# Designing an antibody against a VRR-NUC domain protein

The target, a VRR-NUC domain-containing protein from Treponema primitia: MSNTPESKVLRACLKFLEDMGFYAWRNGVGAIQIRPGQFYRFGKPGSSDILGVLPGGKVLAVECKADKGRLSDIQKEFLKAVESLGGVVVVARSTKDIEKILCERGYLKTGILNFGE

The starting antibody Fv: VH: EVQLQESGPSLVKPSQTLSLTCSVTGDSITSSSWSWIRKFPGNKLEYMGYIDYSGRTYYHPSLKSRISITRDTSKNQHYLQLSSVTTEDTATYYCANGSGEYWGEGTLVTVSA VL: DIVLTQSPATLSVTPGDSVSLSCRASQSVKFYLHWYQQKSHESPRLLIKYAKVRLSGIPSRFSGSGSGTDFTLSINSVETEDFGMYFCQQIDELPPTFGGGTKLEIK

Predicted structure:
């Protein structure tokens, strides 16, 4: 169950973010049966697998996918909404995808590239 | 997969300019940054400098007056020039990508009269 | 320049032993500390980046820990192919600097 390709990507990405000291957590979406025939639904449908807050208060949204995984329309809409409001979004198939966007946006130094300006 | 290979003379006389080429395959040199690192006898590693995606350079302060890193995007190569060498510049010279994931094989350069 | 002090200078061990290699920075480098392995006649091989992130293809017996000024590379159950030099590198400030290395050798 927790050994699916996508769940492995999620665990690796969350561990990477936590090890780097970013404020990030696994975001839950689902339903719990309260009584026969009644369910309590929680979380925002389509919201990303990992959410976080970057320096400056910007939202980080990470949608984890296996190599063959596709974004659903509701997942695309969530990422667009976060990005349009100034958040940082990424579809991650490995930790390299997260590392790349964080470096491009200035939240993480990569290798030995660190310009004083 | 990205591969890097250093080439150039293995022997250089004092006061001359050391010139090395790093040839890159498997990626365009304009999509990454590239570094030069050297290893002295006795296993001391020194970062020499880099050239980034836009062609901007950084040089180690101790080398700033003598070092030049350039590139030729049409040949997918970048170059190291170190002028006024002395025997203290004897080392194995490596090129590497900016993240340090890919290194060339290294080339020993001996500076000797 | 940030000075990285690696200790011990040499570790002599038997395959199967577990070891810890130390790297201490002269000032905080946060998590911007990489670990390289270099065997005889080979180029450096990046093992661990950002103190704790193991690169793809690196055996799970390698792990990194620490932050700030004190860092450790751990090898659980050393294998014969692990013998060689190990260097830490900081990338927090320019110039990037390397430690003096730890030699891991067979007892």
């Amino acid at each position: 169950m927790s050994n699916t390709p996508e769940s492995k990507v999620l665990r690796a990405c969350l561990k990477f973010l936590e090890d780097m000291g970013f404020y990030a957590w696994r975001n839950g979406v689902g339903a719990i049966q309260i009584r026969p025939g009644q369910f309590y639904r929680f979380g925002k449908p389509g919201s990303s697998d990992i959410l976080g807050v970057l320096p400056g208060g910007k939202v980080l949204a990470v949608e984890c996918k296996a190599d063959k995984g596709r974004l659903s329309d509701i997942q695309k809409e969530f990422l667009k909404a976060v990005e349009s409001l100034g958040g940082v979004v990424v579809v991650a198939r490995s930790t390299k995808d997260i590392e790349k966007i964080l470096c491009e946006r200035g939240y993480l130094k990569t290798g030995i590239l660190n310009f004083g300006e | 997969e990205v591969q890097l290979q250093e080439s150039g003379p293995s022997l250089v006389k004092p006061s001359q300019t050391l010139s090395l080429t790093c040839s890159v395959t498997g990626d365009s040199i304009t999509s990454s940054s590239w570094s030069w690192i050297r290893k002295f006898p006795g296993n001391k590693l020194e970062y020499m400098g880099y050239i980034d995606y836009s062609g901007r350079t950084y040089y180690h302060p101790s080398l700033k007056s003598r070092i030049s890193i350039t590139r030729d995007t049409s040949k997918n190569q970048h170059y190291l020039q170190l002028s006024s060498v002395t025997t203290e510049d004897t080392a194995t010279y490596y090129c590497a990508n900016g993240s340090g994931e890919y290194w060339g094989e290294g080339t020993l350069v001996t500076v000797s009269a | 320049d940030i000075v990285l002090t690696q200790s011990p200078a040499t570790l002599s061990v038997t395959p199967g032993d577990s070891v810890s290699l130390s790297c201490r920075a002269s000032q905080s480098v946060k998590f911007y500390l990489h670990w390289y392995q270099q065997k005889s006649h080979e180029s450096p091989r990046l093992l661990i980046k950002y103190a704790k992130v193991r690169l793809s293809g690196i055996p799970s017996r390698f792990s990194g820990s620490g932050s700030g000024t004190d860092f450790t590379l751990s090898i659980n159950s050393v294998e014969t192919e692990d013998f060689g030099m190990y260097f830490c590198q900081q990338i927090d400030e320019l110039p990037p600097t390397f430690g003096g290395g730890t030699k891991l050798e067979i007892k």

Residues are numbered sequentially along each chain, not by an antibody scheme. The site combines a loop near the target's C-terminus with neighboring helices. At the start, the light chain covers the target's Phe16, Met20 and Leu108 to Gly111, while the heavy chain meets Ile112 and Leu113. Salt bridges reach the target's Lys96, Glu99 and Lys109.

All structures and binding effects here are model predictions, not experimental findings. Each design is compared with its parent, the best design so far.

## Design 1

What do light-chain I91L, D92N, E93M and L94F do in CDR-L3? They are predicted to destabilize the complex, so the starting design remains the parent.

In the parent, light-chain Ile91 rests on the target's Gly111, and Asp92 forms a salt bridge and a backbone hydrogen bond with its Lys109. Positions 93 and 94 have no steady contact. Neutral asparagine cannot keep the salt bridge, which may matter, but the mutant has no reliable pose to examine.

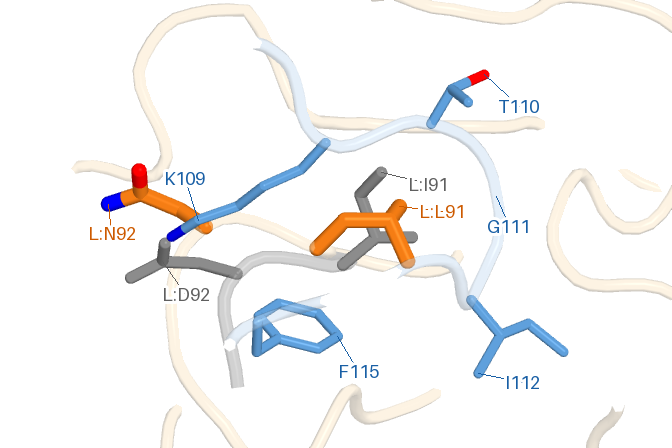
Light-chain I91L and D92N beside target Lys109 to Ile112, with old side chains gray, new ones orange and target residues blue. Here and below, any dashes link polar atoms that lie close in one sampled model; the text goes by what most predictions agree on, which may be fewer bonds.

## Design 2

How do heavy-chain Y50I, Y53H and G98N fare with light-chain Y50L? The set is predicted to stabilize the complex and becomes the parent.

In CDR-H3, Gly98 offered only a backbone hydrogen bond to the target's Ile112. Asn98 packs on Gly111 and hydrogen-bonds to the backbone of Ile112 and Leu113. In CDR-H2, Ile50 packs on the target's Leu113 where tyrosine grazed Ile112, and His53 only brushes Phe115. Light-chain Leu50 gives up tyrosine's hydrogen bonds to the target's Glu99 and Lys109 but still covers Met20, Leu108 and Thr110.

The pose shifts. Light-chain His34 and Ile91 gain hydrogen bonds to the target loop, while Tyr32 loses one. Heavy-chain Glu101 loses its salt bridge to the target's Lys96, and light-chain Lys30 escapes the like charge of Lys109. A better fit to the loop backbone may explain the gain.

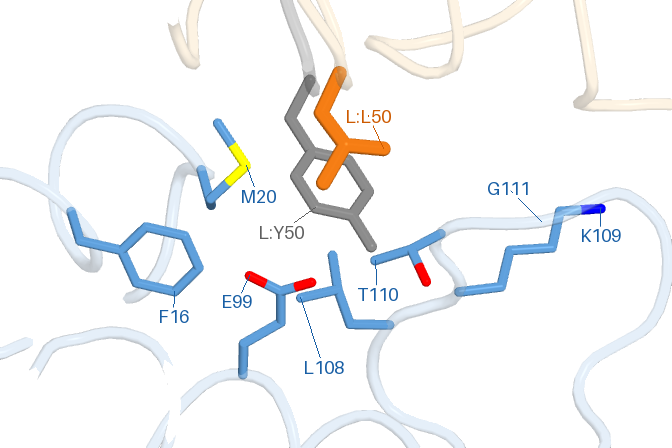
Light-chain Y50L with target Phe16, Met20, Glu99 and Leu108 to Gly111.

## Design 3

What follows from heavy-chain H53K and N98G with light-chain F31N and Y32D? Strong destabilization is predicted, and design 2 stays the parent.

No dependable pose emerges. Heavy-chain His53 had little contact to lose, but glycine removes the Asn98 amide that bonded to the target backbone. In CDR-L1, small polar residues replace Phe31, which covered the target's Met20 and Leu108, and Tyr32, which lay against Lys109. Any of these losses could contribute.

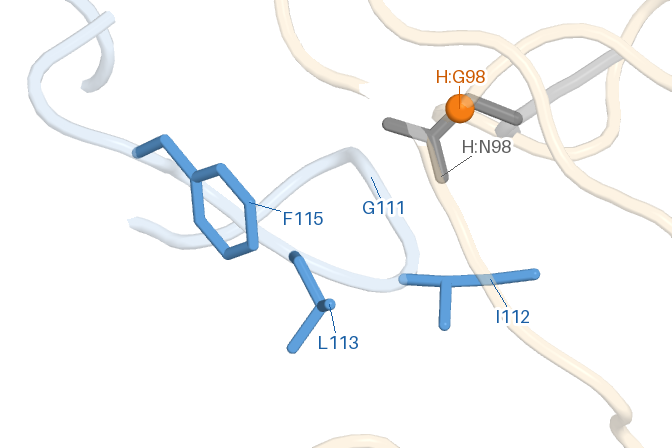
Heavy-chain N98G near target Gly111, Ile112, Leu113 and Phe115.

## Design 4

What about light-chain K49L and I91L? This pair is predicted to destabilize the complex and is dropped.

Framework Lys49 formed a salt bridge with the target's Glu99, whereas leucine packs on Thr110. Light-chain Leu91 keeps its backbone bond to the target's Lys109, but its packing slides from Ile112 toward Lys109. Heavy-chain Asn98 also loses its bond to the target's Leu113. New heavy-chain contacts with the target's Phe115 and a restored bridge to Lys96 apparently do not compensate.

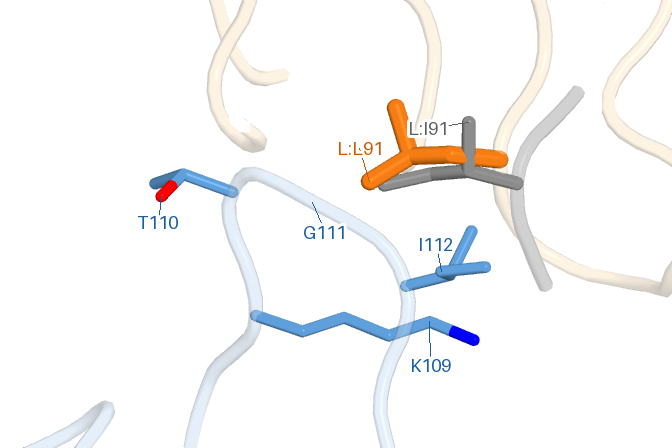
Light-chain I91L beside target Lys109 to Ile112.

## Design 5

What happens with heavy-chain D52S and light-chain L94F? The model predicts that they stabilize the complex, making this the new parent.

Light-chain Leu94 only grazed the target's Ile112 and Leu113, while the larger phenylalanine packs on Ile112. Heavy-chain Ser52 gives up aspartate's contact with the target's Phe115 and lightly touches Leu113 and Glu117. Heavy-chain Ile50 gains packing on the target's Ile112, and Asn98 on Leu113. Better burial of these hydrophobic residues may help, as may removing a negative charge near Glu117.

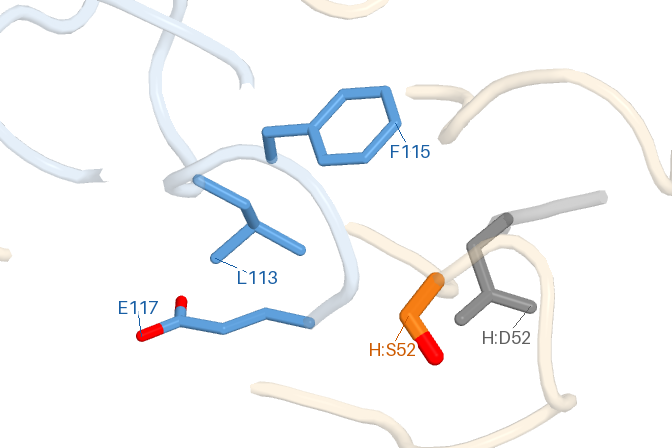
Heavy-chain D52S near target Leu113, Phe115 and Glu117.

## Design 6

Where do heavy-chain I50Y, S52D and N98G lead when joined by light-chain F31N? They are predicted to destabilize the complex greatly, leaving design 5 as the parent.

The heavy-chain mutations restore starting residues, replacing Ile50, Ser52 and Asn98 around the target's Ile112 and Leu113. F31N removes the ring over the target's Met20 and Leu108. As in design 3, the pose becomes uncertain, but N98G and F31N occur together both times, so their effects cannot be separated.

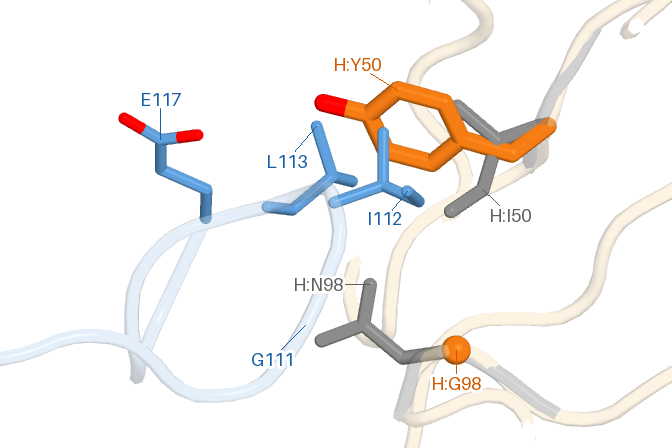
Heavy-chain N98G and I50Y, laid onto the earlier pose, with target Gly111, Ile112, Leu113 and Glu117.

## Design 7

How does the complex respond to light-chain Y32F and I91K? A large destabilization is predicted, and the parent is kept.

No convincing pose is found. Y32F removes only a hydroxyl from the ring against the target's Lys109. I91K puts a positive charge where isoleucine packed on the target's Thr110 to Ile112, close to Lys109. Burying that charge is the likelier problem, though it is not tested alone.

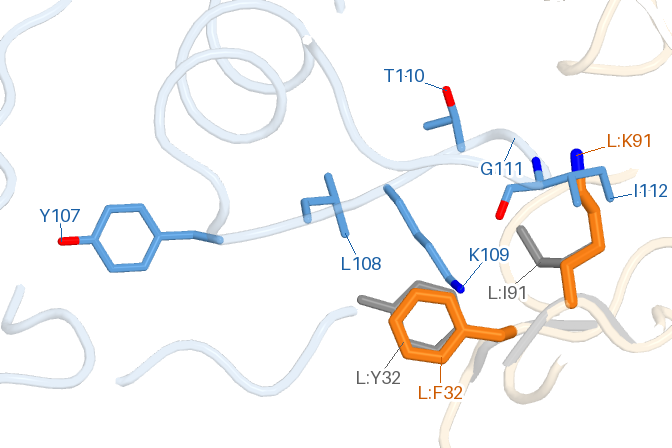
Light-chain Y32F and I91K, laid onto the earlier pose, with target Tyr107 to Ile112.

## Design 8

What is the effect of heavy-chain S52T with light-chain H34F, L50V and I91Y? Together they are predicted to destabilize the complex, so none is carried forward.

Light-chain Phe34 cannot make histidine's hydrogen bond to the target's Thr110 backbone. The shorter Val50 keeps the target's Met20 but loses Leu108 and Thr110. Light-chain Phe31 and Phe94 also lose packing on the target's Leu108 and Ile112, respectively. These losses seem to outweigh the gains, which include light-chain Tyr91 bonding further to the target's Lys109 and heavy-chain Thr52 packing on its Leu113 and Glu117.

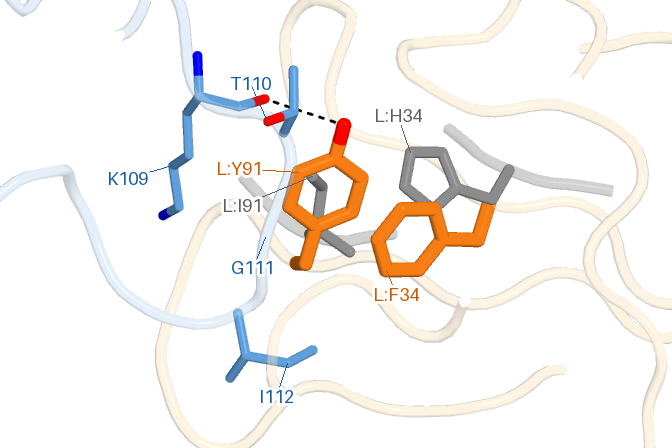
Light-chain I91Y and H34F beside target Lys109 to Ile112.

## Design 9

What comes of light-chain K52R and P96R? The prediction is that they sharply destabilize the complex, and design 5 remains the parent.

Lys52 in CDR-L2 lay against the target's Asp19, and arginine preserves its charge. Pro96 in CDR-L3 packed on the target's Ile112, where a long, charged side chain seems a poor match. P96R is therefore the more plausible cause, but there is no trustworthy pose to check.

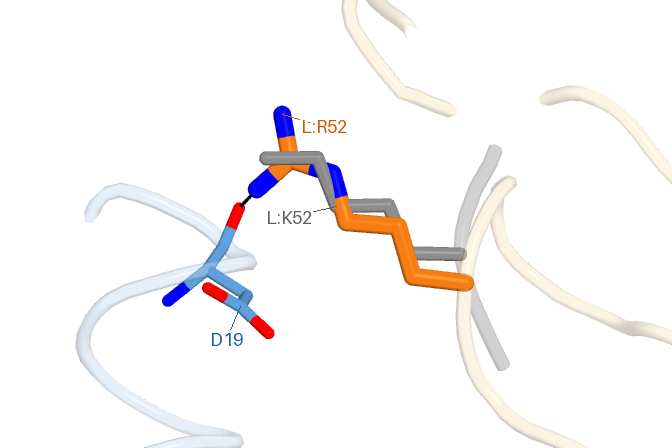
Light-chain K52R near target Asp19.

## Design 10

How do light-chain V53T and P96I perform? They are predicted to destabilize the complex and are set aside.

Light-chain Val53 packed on the target's Phe16 and Met20. Threonine is similar in shape but polar, and only skims them. Light-chain Ile96 keeps proline's contact with the target's Ile112, while Phe94 gains Leu113 and Ile91 loses Thr110. Poorer coverage of the hydrophobic helix patch may contribute.

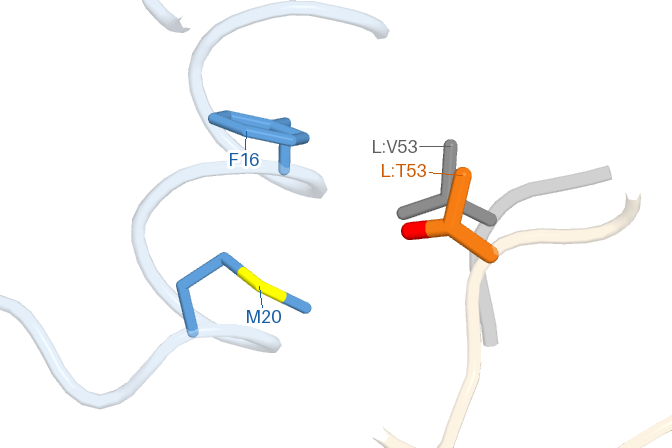
Light-chain V53T with target Phe16 and Met20.

## Design 11

What if light-chain Y32F is paired with V53F? Destabilization is the predicted result, so the parent is unchanged.

Both rings keep the old contacts, Phe32 with the target's Lys109 and Phe53 with its Phe16 and Met20. Elsewhere, heavy-chain Tyr47 and Asn98 lose interactions with the target's Ile112, and light-chain Leu50 leaves Thr110, while heavy-chain Ser52 and Ser99 gain contacts. The bulkier Phe53 may nudge the interface, but the contacts give no clear explanation.

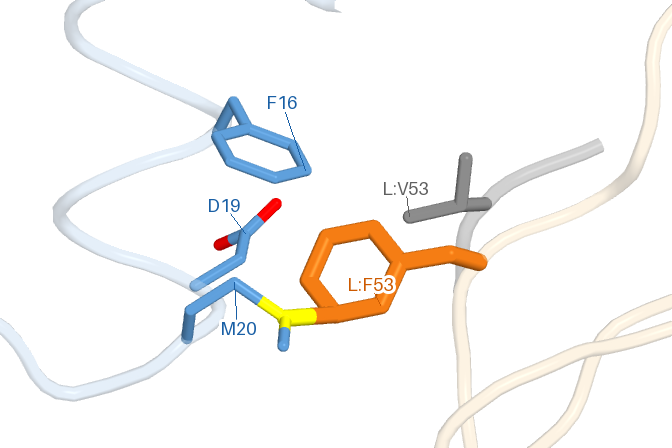
Light-chain V53F with target Phe16, Asp19 and Met20.

## Design 12

What do heavy-chain I50Q and S52G do in CDR-H2? They are predicted to stabilize the complex greatly, and this design becomes the parent.

Heavy-chain Gln50 keeps isoleucine's packing on the target's Leu113 but releases Ile112. Gly52, like serine, hardly touches the target. Next door, heavy-chain His53 gains a backbone-to-backbone hydrogen bond with the target's terminal Glu117, perhaps because glycine gives the CDR room or flexibility. Heavy-chain Ser99 now packs on the target's Thr110, and light-chain Ser56 bonds to its Lys96. Some other contacts with Thr110 and Ile112 disappear, so the size of the gain is only partly explained.

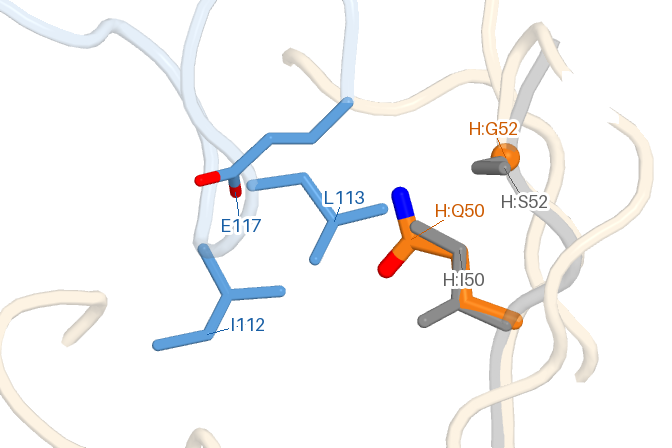
Heavy-chain I50Q and S52G near target Ile112, Leu113 and Glu117.

## Design 13

How do heavy-chain S33I, H53L and N98Y fare with light-chain F94M? The model predicts severe destabilization, and design 12 stays the parent.

The mutant has no settled pose. Tyrosine replaces the compact Asn98 amide bonded to the target's Leu113 backbone, and isoleucine enlarges Ser33, which only brushed Leu113 and Glu117. Both could crowd the loop. The design also removes the heavy-chain His53 ring from the target's Gly116 and Glu117, and the light-chain Phe94 ring from its Ile112.

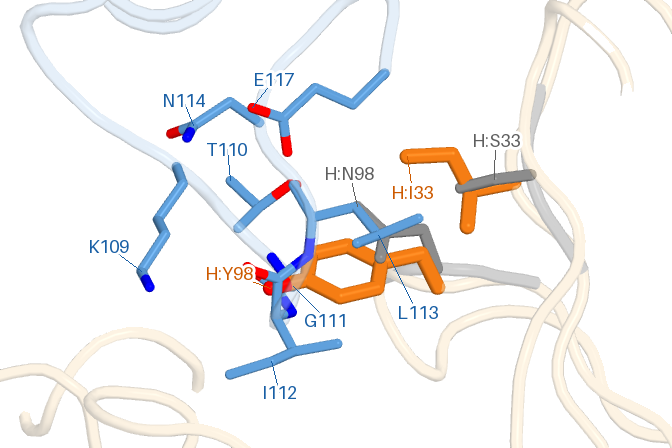
Heavy-chain N98Y and S33I, laid onto the earlier pose, with target Lys109 to Asn114 and Glu117.

## Design 14

What results from heavy-chain Y58K and light-chain Y32L? The pair is predicted to destabilize the complex markedly and is not kept.

Heavy-chain Tyr58 packed on the target's Leu113, and light-chain Tyr32 on its Lys109. Their broad rings probably cover these side chains better than lysine and leucine can, although the mutant's pose is too uncertain to show this.

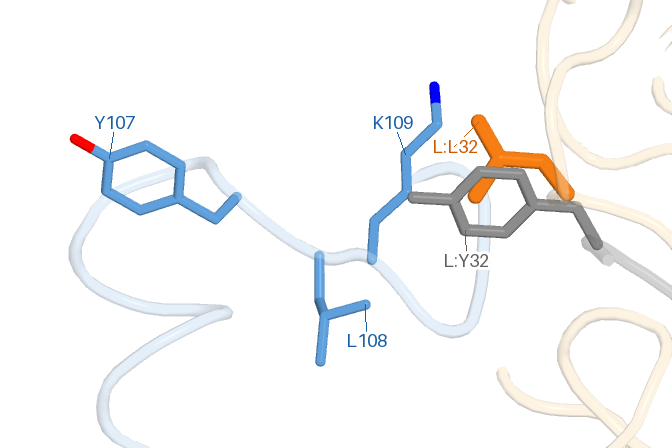
Light-chain Y32L beside target Tyr107, Leu108 and Lys109.

## Design 15

What does heavy-chain G52N do alongside light-chain F31M, Y32L and F94W? This combination is predicted to destabilize the complex strongly, so the parent stands.

Again no reliable pose appears. CDR-L1 loses its rings over the target's Met20, Leu108 and Lys109. Tryptophan adds bulk where light-chain Phe94 met the target's Ile112, and asparagine fills the space at heavy-chain Gly52, near the target's Leu113 and Glu117. Lost packing and crowding are both plausible.

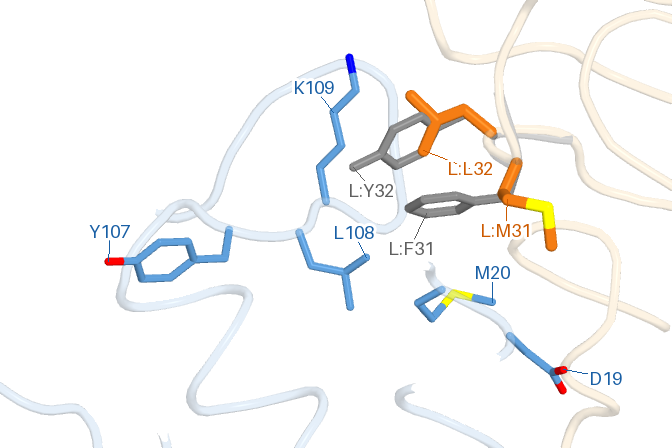
Light-chain Y32L and F31M, laid onto the earlier pose, with target Asp19, Met20 and Tyr107 to Lys109.

## The final design

Design 12 is the best overall, with a confidently modelled interface that is predicted to be far more stable than the starting one. It carries heavy-chain Y50Q, D52G, Y53H and G98N, and light-chain Y50L and L94F.

Its sequence is: VH: EVQLQESGPSLVKPSQTLSLTCSVTGDSITSSSWSWIRKFPGNKLEYMGQIGHSGRTYYHPSLKSRISITRDTSKNQHYLQLSSVTTEDTATYYCANNSGEYWGEGTLVTVSA VL: DIVLTQSPATLSVTPGDSVSLSCRASQSVKFYLHWYQQKSHESPRLLIKLAKVRLSGIPSRFSGSGSGTDFTLSINSVETEDFGMYFCQQIDEFPPTFGGGTKLEIK

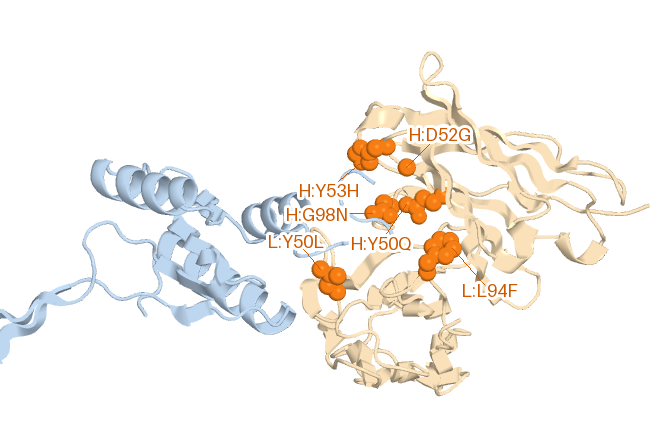
The final complex, with the target pale blue, the antibody pale orange and side chains that differ from the start as orange spheres.

## What this target wants

Mutations always came in groups, so each preference is an inference. The predictions favor hydrogen bonds along the target's Lys109 to Glu117 backbone, from light-chain His34, heavy-chain Asn98 and the backbone of heavy-chain His53. A small, uncharged residue at heavy-chain 52 is favored, with glycine in the best design.

They also favor hydrophobic cover. Light-chain Phe31, Leu50 and Val53 shield the target's Phe16, Met20 and Leu108, and light-chain Tyr32 and Ile91 flank its Lys109. Heavy-chain Tyr47 and light-chain Phe94 and Pro96 surround the target's Ile112, while heavy-chain Gln50 and Tyr58 meet its Leu113. Light-chain Lys49 and Lys52 supply positive charge opposite the target's Glu99 and Asp19.

The predictions disfavor positive charge at light-chain 91 or 96, removing the CDR-L1 rings, replacing heavy-chain Asn98 with glycine or tyrosine, and making light-chain Val53 polar or bulky.